Researcher: The site on this PAAR domain-containing protein poses a mixed chemical problem: a binder must satisfy backbone hydrogen bonds along strands while covering greasy side chains scattered among charged ones.

The target is: MNSYMTSPIFLHELPIEQLQQMSQEDIEQTLKAEQLYFQHRPKAMYYLAVNGSKTKQGGLVKASATQGKIGDLSIARIGDDVIYADGTIAKIISGAGKVCIVEGLSAALVGSQLDNGDEIIDSPNRTVAINIFKGETLPEGFLIPEGTDHG

The starting minibinder, 75 residues long, is: RKIHRIDFTGLPPSAQINVGVKVKSKFYPVDSEEEIEDALDEAFEILEENEDEYDAILVYIYVNGKLKRYLLIFD

In silico complex, binder last:
Amino acid sequence: MNSYMTSPIFLHELPIEQLQQMSQEDIEQTLKAEQLYFQHRPKAMYYLAVNGSKTKQGGLVKASATQGKIGDLSIARIGDDVIYADGTIAKIISGAGKVCIVEGLSAALVGSQLDNGDEIIDSPNRTVAINIFKGETLPEGFLIPEGTDHG
Amino acid sequence: RKIHRIDFTGLPPSAQINVGVKVKSKFYPVDSEEEIEDALDEAFEILEENEDEYDAILVYIYVNGKLKRYLLIFD
């Protein structure tokens, strides 16, 4: 058996009447089946960027969130500064779209683009990531630059 | 230790939150959006009371035909 191609019934697919009758144990078993189904699927992994994330051209992310944190490090968002050794500043312009919202703004990711053409390539956060499964449509706005063309 | 909340409500079926620590999942069907914070407060207390067993809780809240998703995670 080289793949787990049998799709479980996902929690979001169940009618509310059924969900309301499920015990916590039933819910946990449903979620475990979902997790097992996803465990072996090919995927791309995108860590959340945080304060101290690094860019390809040597920039350092300065996250402004005050409460959205992972391990004492503020989660970076669209609009946050990236500061270079020469004192120049770029802005983060792409992120998770609506997938992850931190204090009203889309979270930045490893892979997020900056307005100067640079890209976030590393994050001190190795705990929380978003996996996008291969063969699936990308979420709306995911890694699409904001405030530029919508093409 | 502090607990932080991250909103993943917009996560589609084609995506998954990957959390590299021990995670518990909790589901709360609620009658109105005003009750969302009550559900999150309960999950927060569960995480605080079980910090030896779980480092995070994925919270699923079903309200008005929509599934909201939050990650509560220790520092």

Modeller: Every structure and outcome here is computed by a prediction model, with nothing measured in a lab. Each step mutates the best binder so far, the incumbent, and is judged against it.

Researcher: What do L11M and Q16L do?

Modeller: Predicted binding is about unchanged, so the start remains the incumbent. In a binder loop, L11 rests against target V99, which methionine only grazes. On strand 2, leucine loses Q16's contact with target F133 but keeps F38 and the backbone hydrogen bond to N131. Binder T9 gains a backbone bond to target V99, perhaps offsetting the losses.

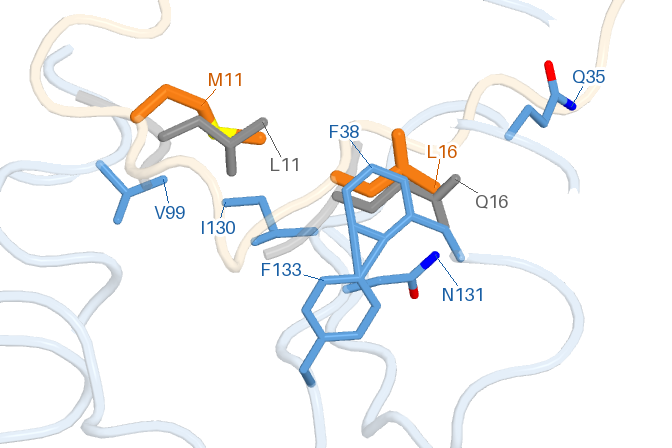
Q16L and L11M, with old side chains in gray, new ones in orange, and target residues including F38, V99 and F133 in blue. In every panel, a dashed line is a polar contact in that particular model; a bond that most other predictions lack is treated as absent in the text.

Researcher: How about N18V with L67V?

Modeller: That variant is expected to bind about equally well and is not kept. On strand 2, valine preserves N18's backbone bond to target A129 and adds packing against M45 and N131. On strand 5, shortening L67 removes a faint touch on target H12, and binder S14 loses its backbone bond to target F133. Gains and losses may cancel.

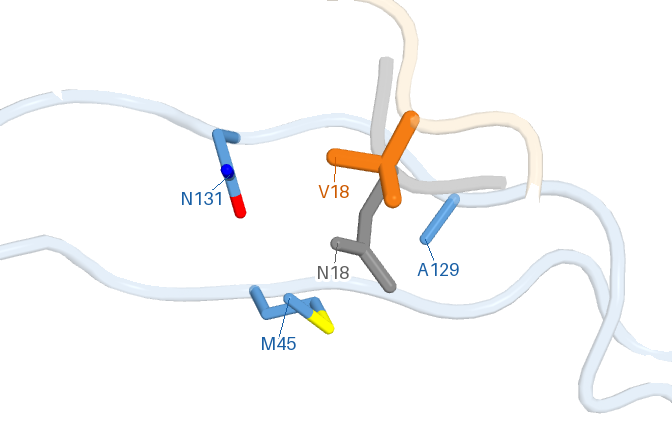
N18V beside target M45, A129 and N131.

Researcher: And F8M, A15L and D75Q together?

Modeller: They are predicted to diminish binding sharply. All three lie in binder loops: F8 nestles against target C100, V128 and I130, A15 skims target I130 through F133, and D75 sits near the like charge of target D72. The variant has no reliable placement. Losing the aromatic ring is a plausible cause, but it is not isolated.

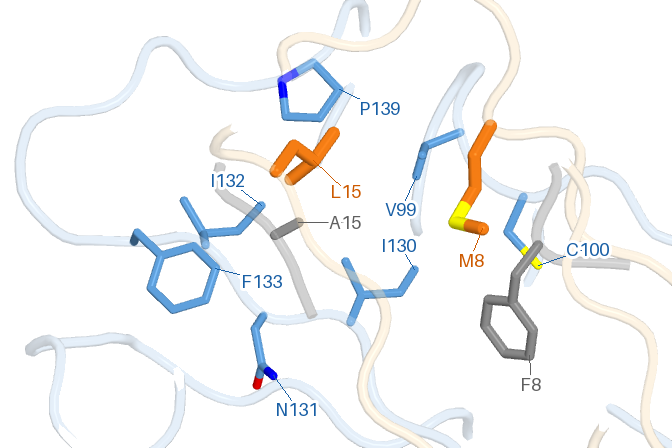
A15L and F8M near target C100, I130 and I132.

Researcher: What happens with D7E, F8T and F27W?

Modeller: This is expected to be a far weaker binder, with no dependable bound arrangement. In the incumbent, D7 on strand 1 pairs its backbone with target I101, and F27 on strand 3 covers target L11, L19 and I27. Threonine offers less nonpolar surface than F8, while tryptophan needs more room than F27; either could matter.

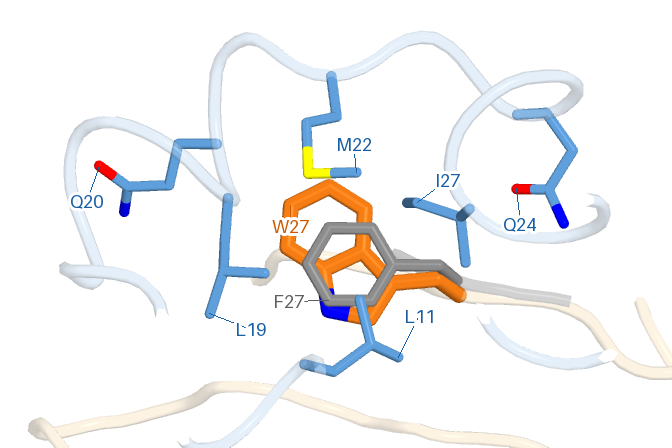
F27W among target L11, L19 and I27.

Researcher: What about A15L with N18E?

Modeller: The pair is predicted to diminish binding, and its docking is uncertain. Leucine enlarges a loop residue that made only light contact, while glutamate brings a charge where N18 lay against target A129. Their effects cannot be separated here.

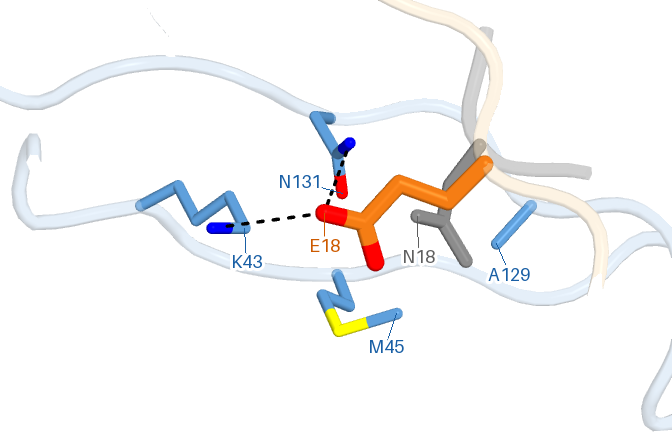
N18E with target K43, M45, A129 and N131.

Researcher: And A15D alone?

Modeller: It is predicted to diminish binding greatly, leaving no trustworthy complex. The binder's alanine lies near target I130, I132 and F133. Aspartate there would probably have to shed water without a compensating partner for its charge.

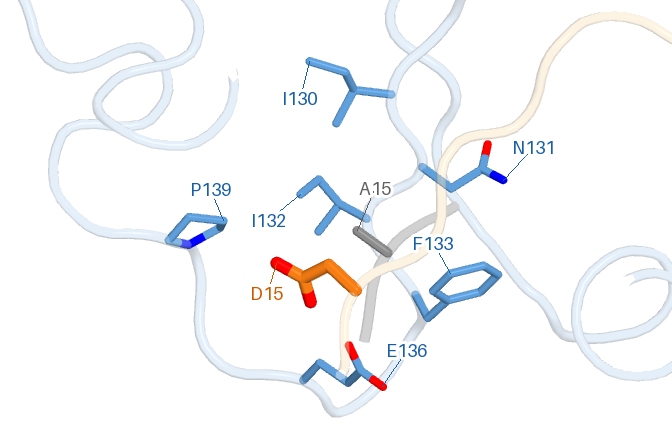
A15D near target I132, F133 and E136.

Researcher: How do F8V and S14N fare?

Modeller: A weaker binder is expected, with no clear position on the target. Valine has less reach than F8 toward target C100, V128 and I130. Binder S14, also in a loop, shared a backbone bond with target F133 and touched E136, a fit that asparagine might disturb.

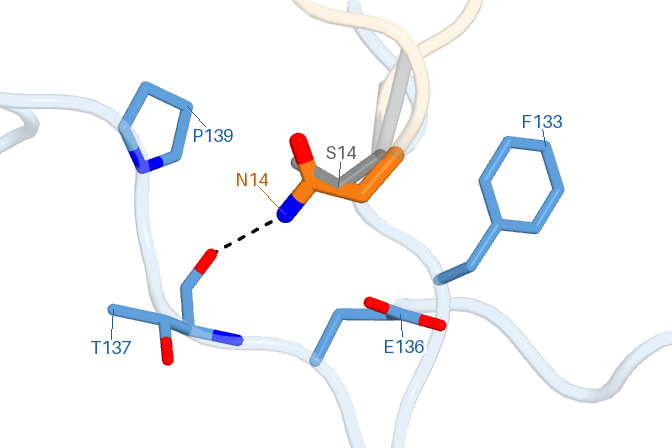
S14N beside target F133, E136 and P139.

Researcher: What do D7P, I17W and Y62R give?

Modeller: They are predicted to diminish binding severely. No convincing complex emerges, so I can only infer reasons. Proline lacks a backbone NH and may upset D7's pairing with target I101. Tryptophan adds bulk on strand 2, where I17 brushed target V128 and A129. Arginine puts a charge on strand 4, where Y62 covered target I16 and L19.

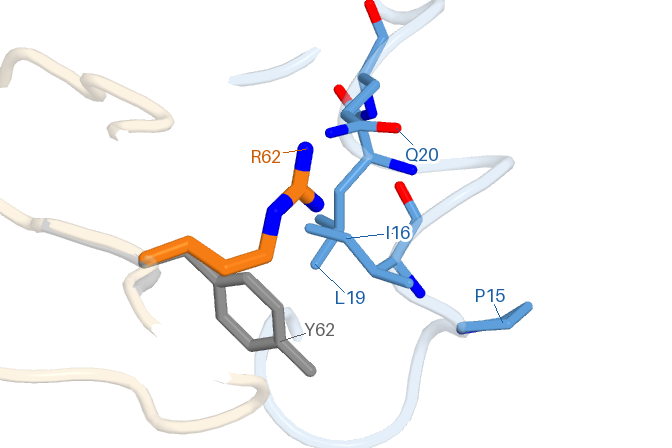
Y62R laid onto the earlier design's pose, near target I16 and L19.

Researcher: And P29L alone?

Modeller: It is predicted to boost binding greatly, and this variant becomes the incumbent. On strand 3, proline touched target Q20; leucine reaches L19 as well. It may cover the target helix better, and restoring a backbone NH may suit the strand. The gain comes although binder S14 loses its backbone bond to target F133, and binder F27 its contact with target L19.

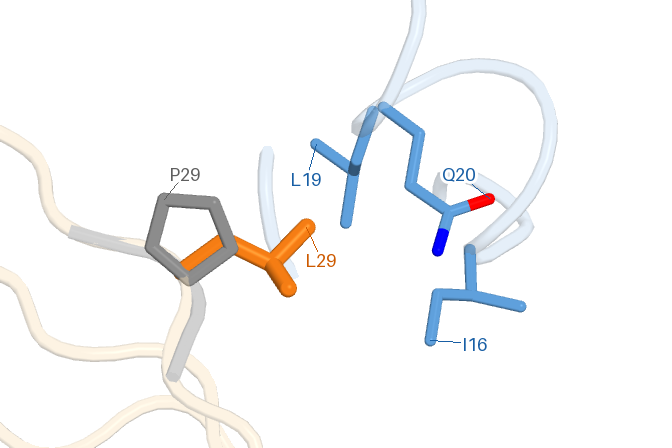
P29L with target I16, L19 and Q20.

Researcher: What does F27R do?

Modeller: The result is expected to be a much weaker binder. Phenylalanine lay against target L11 and I27, with its backbone bonded to Q24. Arginine keeps I27 and hydrogen-bonds to the backbone of target M22, but loses the other two. That new bond apparently cannot replace a ring on this nonpolar surface.

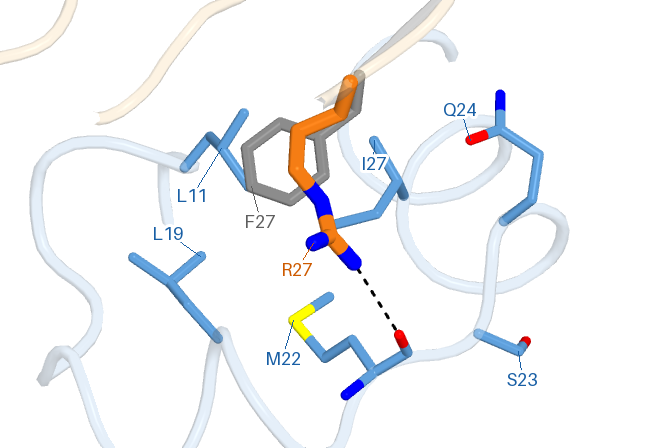
F27R near target L11, M22, Q24 and I27.

Researcher: How about I17R, N18S and L71K?

Modeller: Together they are predicted to diminish binding steeply, and the binder cannot be placed with confidence. I17 grazed target V128 and A129, N18 lay against target M45 and A129, and L71 on strand 5 met target V128. Two new charges near that valine may be costly, though serine also offers less packing surface.

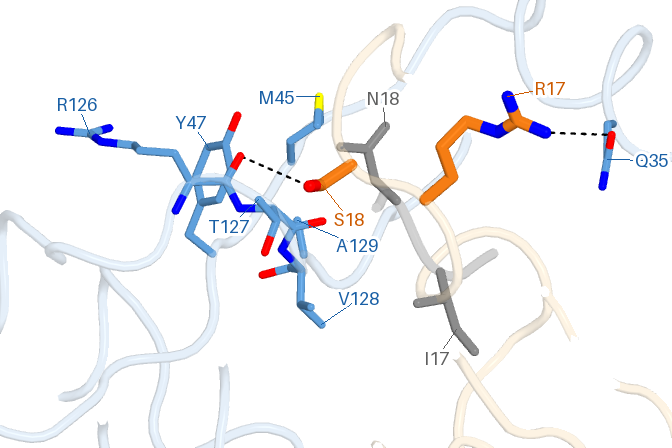
N18S and I17R beside target M45, V128 and A129.

Researcher: And K24R with R69P?

Modeller: This step is predicted to boost binding, so both mutations carry forward. On strand 3, arginine keeps lysine's salt bridge to target E28, while position 69 on strand 5 has no steady target contact before or after. Binder S14 regains its backbone bond to target F133 and binder N18 bonds to target N131, but packing against target V99 and M45 is lost. The contacts do not reveal which mutation helps.

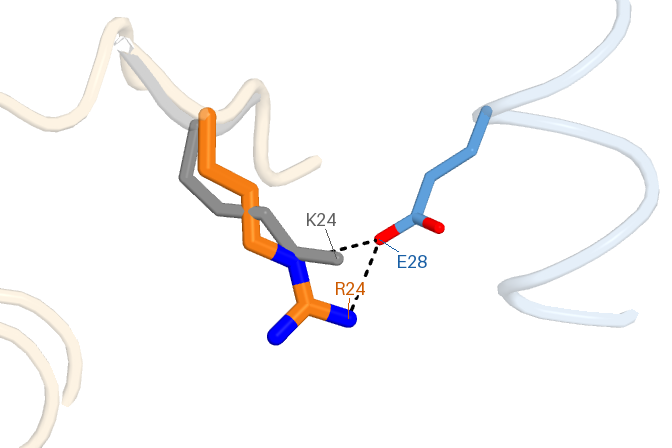
K24R with target E28.

Researcher: What comes of A15L, I17V and Y60K?

Modeller: The variant is expected to be a stronger binder and becomes the incumbent. Where alanine made only glancing contact, L15 settles against target I132, E136 and P139. V17 stays peripheral, like I17. On strand 4, Y60 rested on target L31, whereas lysine just brushes L31 and E34; binder F27 now covers that leucine. Binder S14 loses its backbone bond and its packing against the target.

The new L15 contacts are an appealing explanation, but the mutation is not isolated. Its presence here does suggest that the earlier A15L setbacks depended on the accompanying mutations or the background.

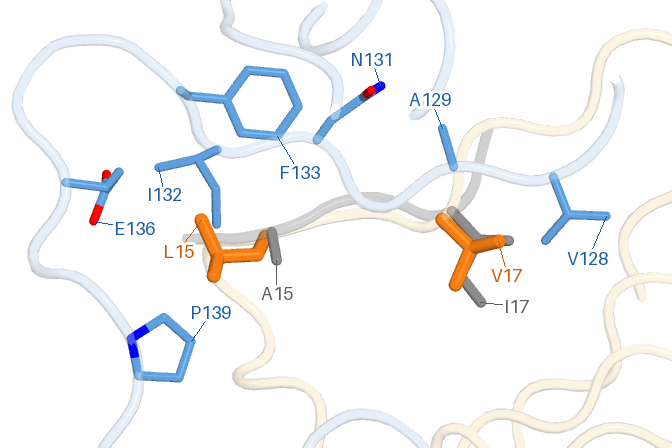
A15L and I17V near target V128, I132, E136 and P139.

Researcher: What about F8Y and F27I?

Modeller: They are predicted to diminish binding heavily, with no reliable docking. Tyrosine adds a hydroxyl where F8 meets target C100, V128 and I130. Isoleucine removes the ring that now spans target L11, L19, I27 and L31. Either change could spoil a close nonpolar fit.

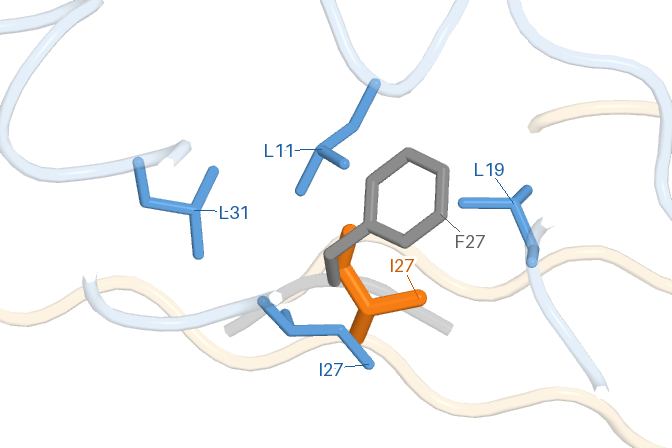
F27I among target L11, L19, I27 and L31.

Researcher: And Y62N alone?

Modeller: A far weaker binder is expected. Y62 lies against target H12, I16 and L19 and hydrogen-bonds to the H12 backbone. Asparagine retains only a faint touch on L19, probably being too short and polar to cover that surface.

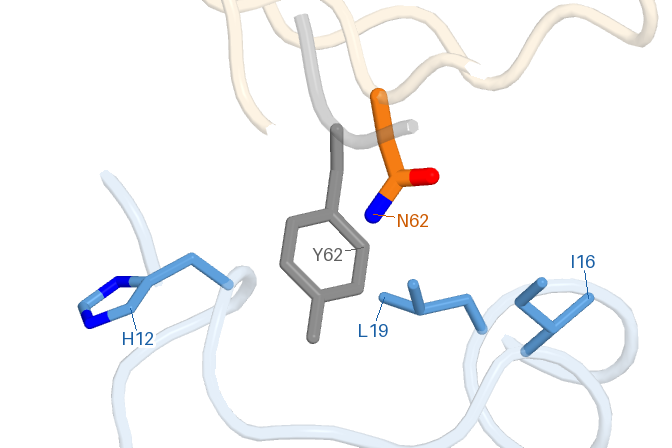
Y62N beside target H12, I16 and L19.

Researcher: How does Y62Q fare?

Modeller: It too is predicted to diminish binding greatly. Glutamine, one carbon longer than asparagine, reaches target H12 but lacks tyrosine's hydrogen bond and its contacts with I16 and L19. A flexible amide seems a poor substitute for a broad ring tipped with a hydroxyl.

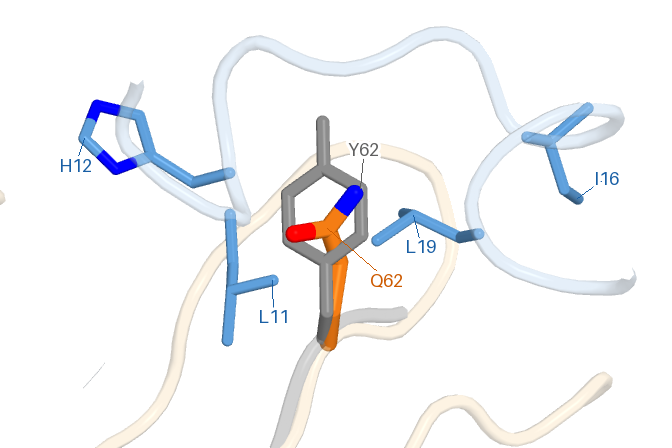
Y62Q with target L11, H12, I16 and L19.

Researcher: What do D7A and F8I do?

Modeller: That pair is expected to make a much weaker binder, with an uncertain placement. D7 bonds to target I101 through its backbone, which alanine could in principle still do. Suspicion therefore leans toward F8I, whose branched side chain may fit target C100, V128 and I130 less well than a flat ring.

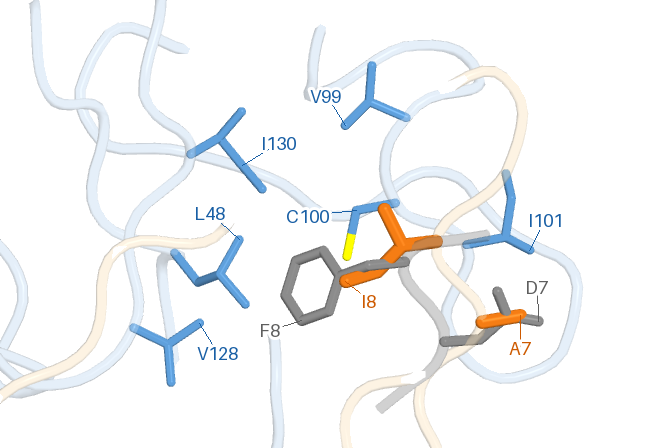
F8I and D7A near target C100, I101, V128 and I130.

Researcher: Which design comes out best overall?

Modeller: The one carrying A15L, I17V, K24R, P29L, Y60K and R69P. It is expected to be a far stronger binder than the start, and its interface is predicted with confidence.

Its sequence is: RKIHRIDFTGLPPSLQVNVGVKVRSKFYLVDSEEEIEDALDEAFEILEENEDEYDAILVKIYVNGKLKPYLLIFD

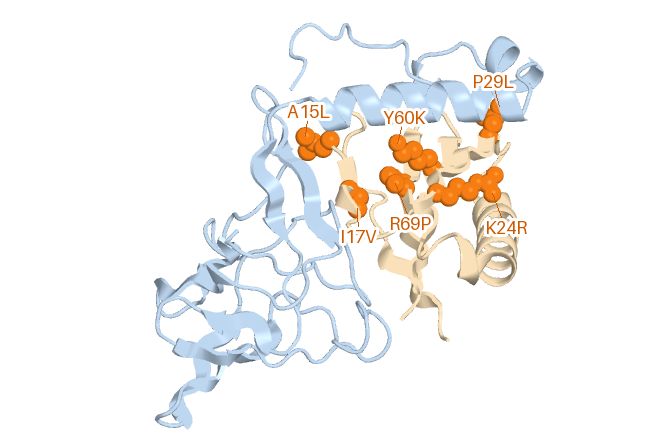
The whole final complex, with the target pale blue, the binder pale orange and side chains that differ from the start as orange spheres.

Researcher: So what does this target want from a binder?

Modeller: The predictions favor backbone pairing flanked by well-fitted nonpolar side chains. Binder D7, Q16, N18 and G20 pair with target I101, N131, A129 and T127, respectively, and positions 16 and 18 appear to tolerate hydrophobic replacements.

Against the target's helices, single mutations support phenylalanine at binder position 27, leucine at 29 and tyrosine at 62. Evidence from combined mutations, which is less direct, favors phenylalanine at 8 and leucine at 15. Either lysine or arginine at 24 supplies the modelled salt bridge to target E28.

The predictions argue against aspartate at 15, arginine at 27 and amides at 62. More tentatively, they discourage replacing binder F8 or placing charges beside target V128.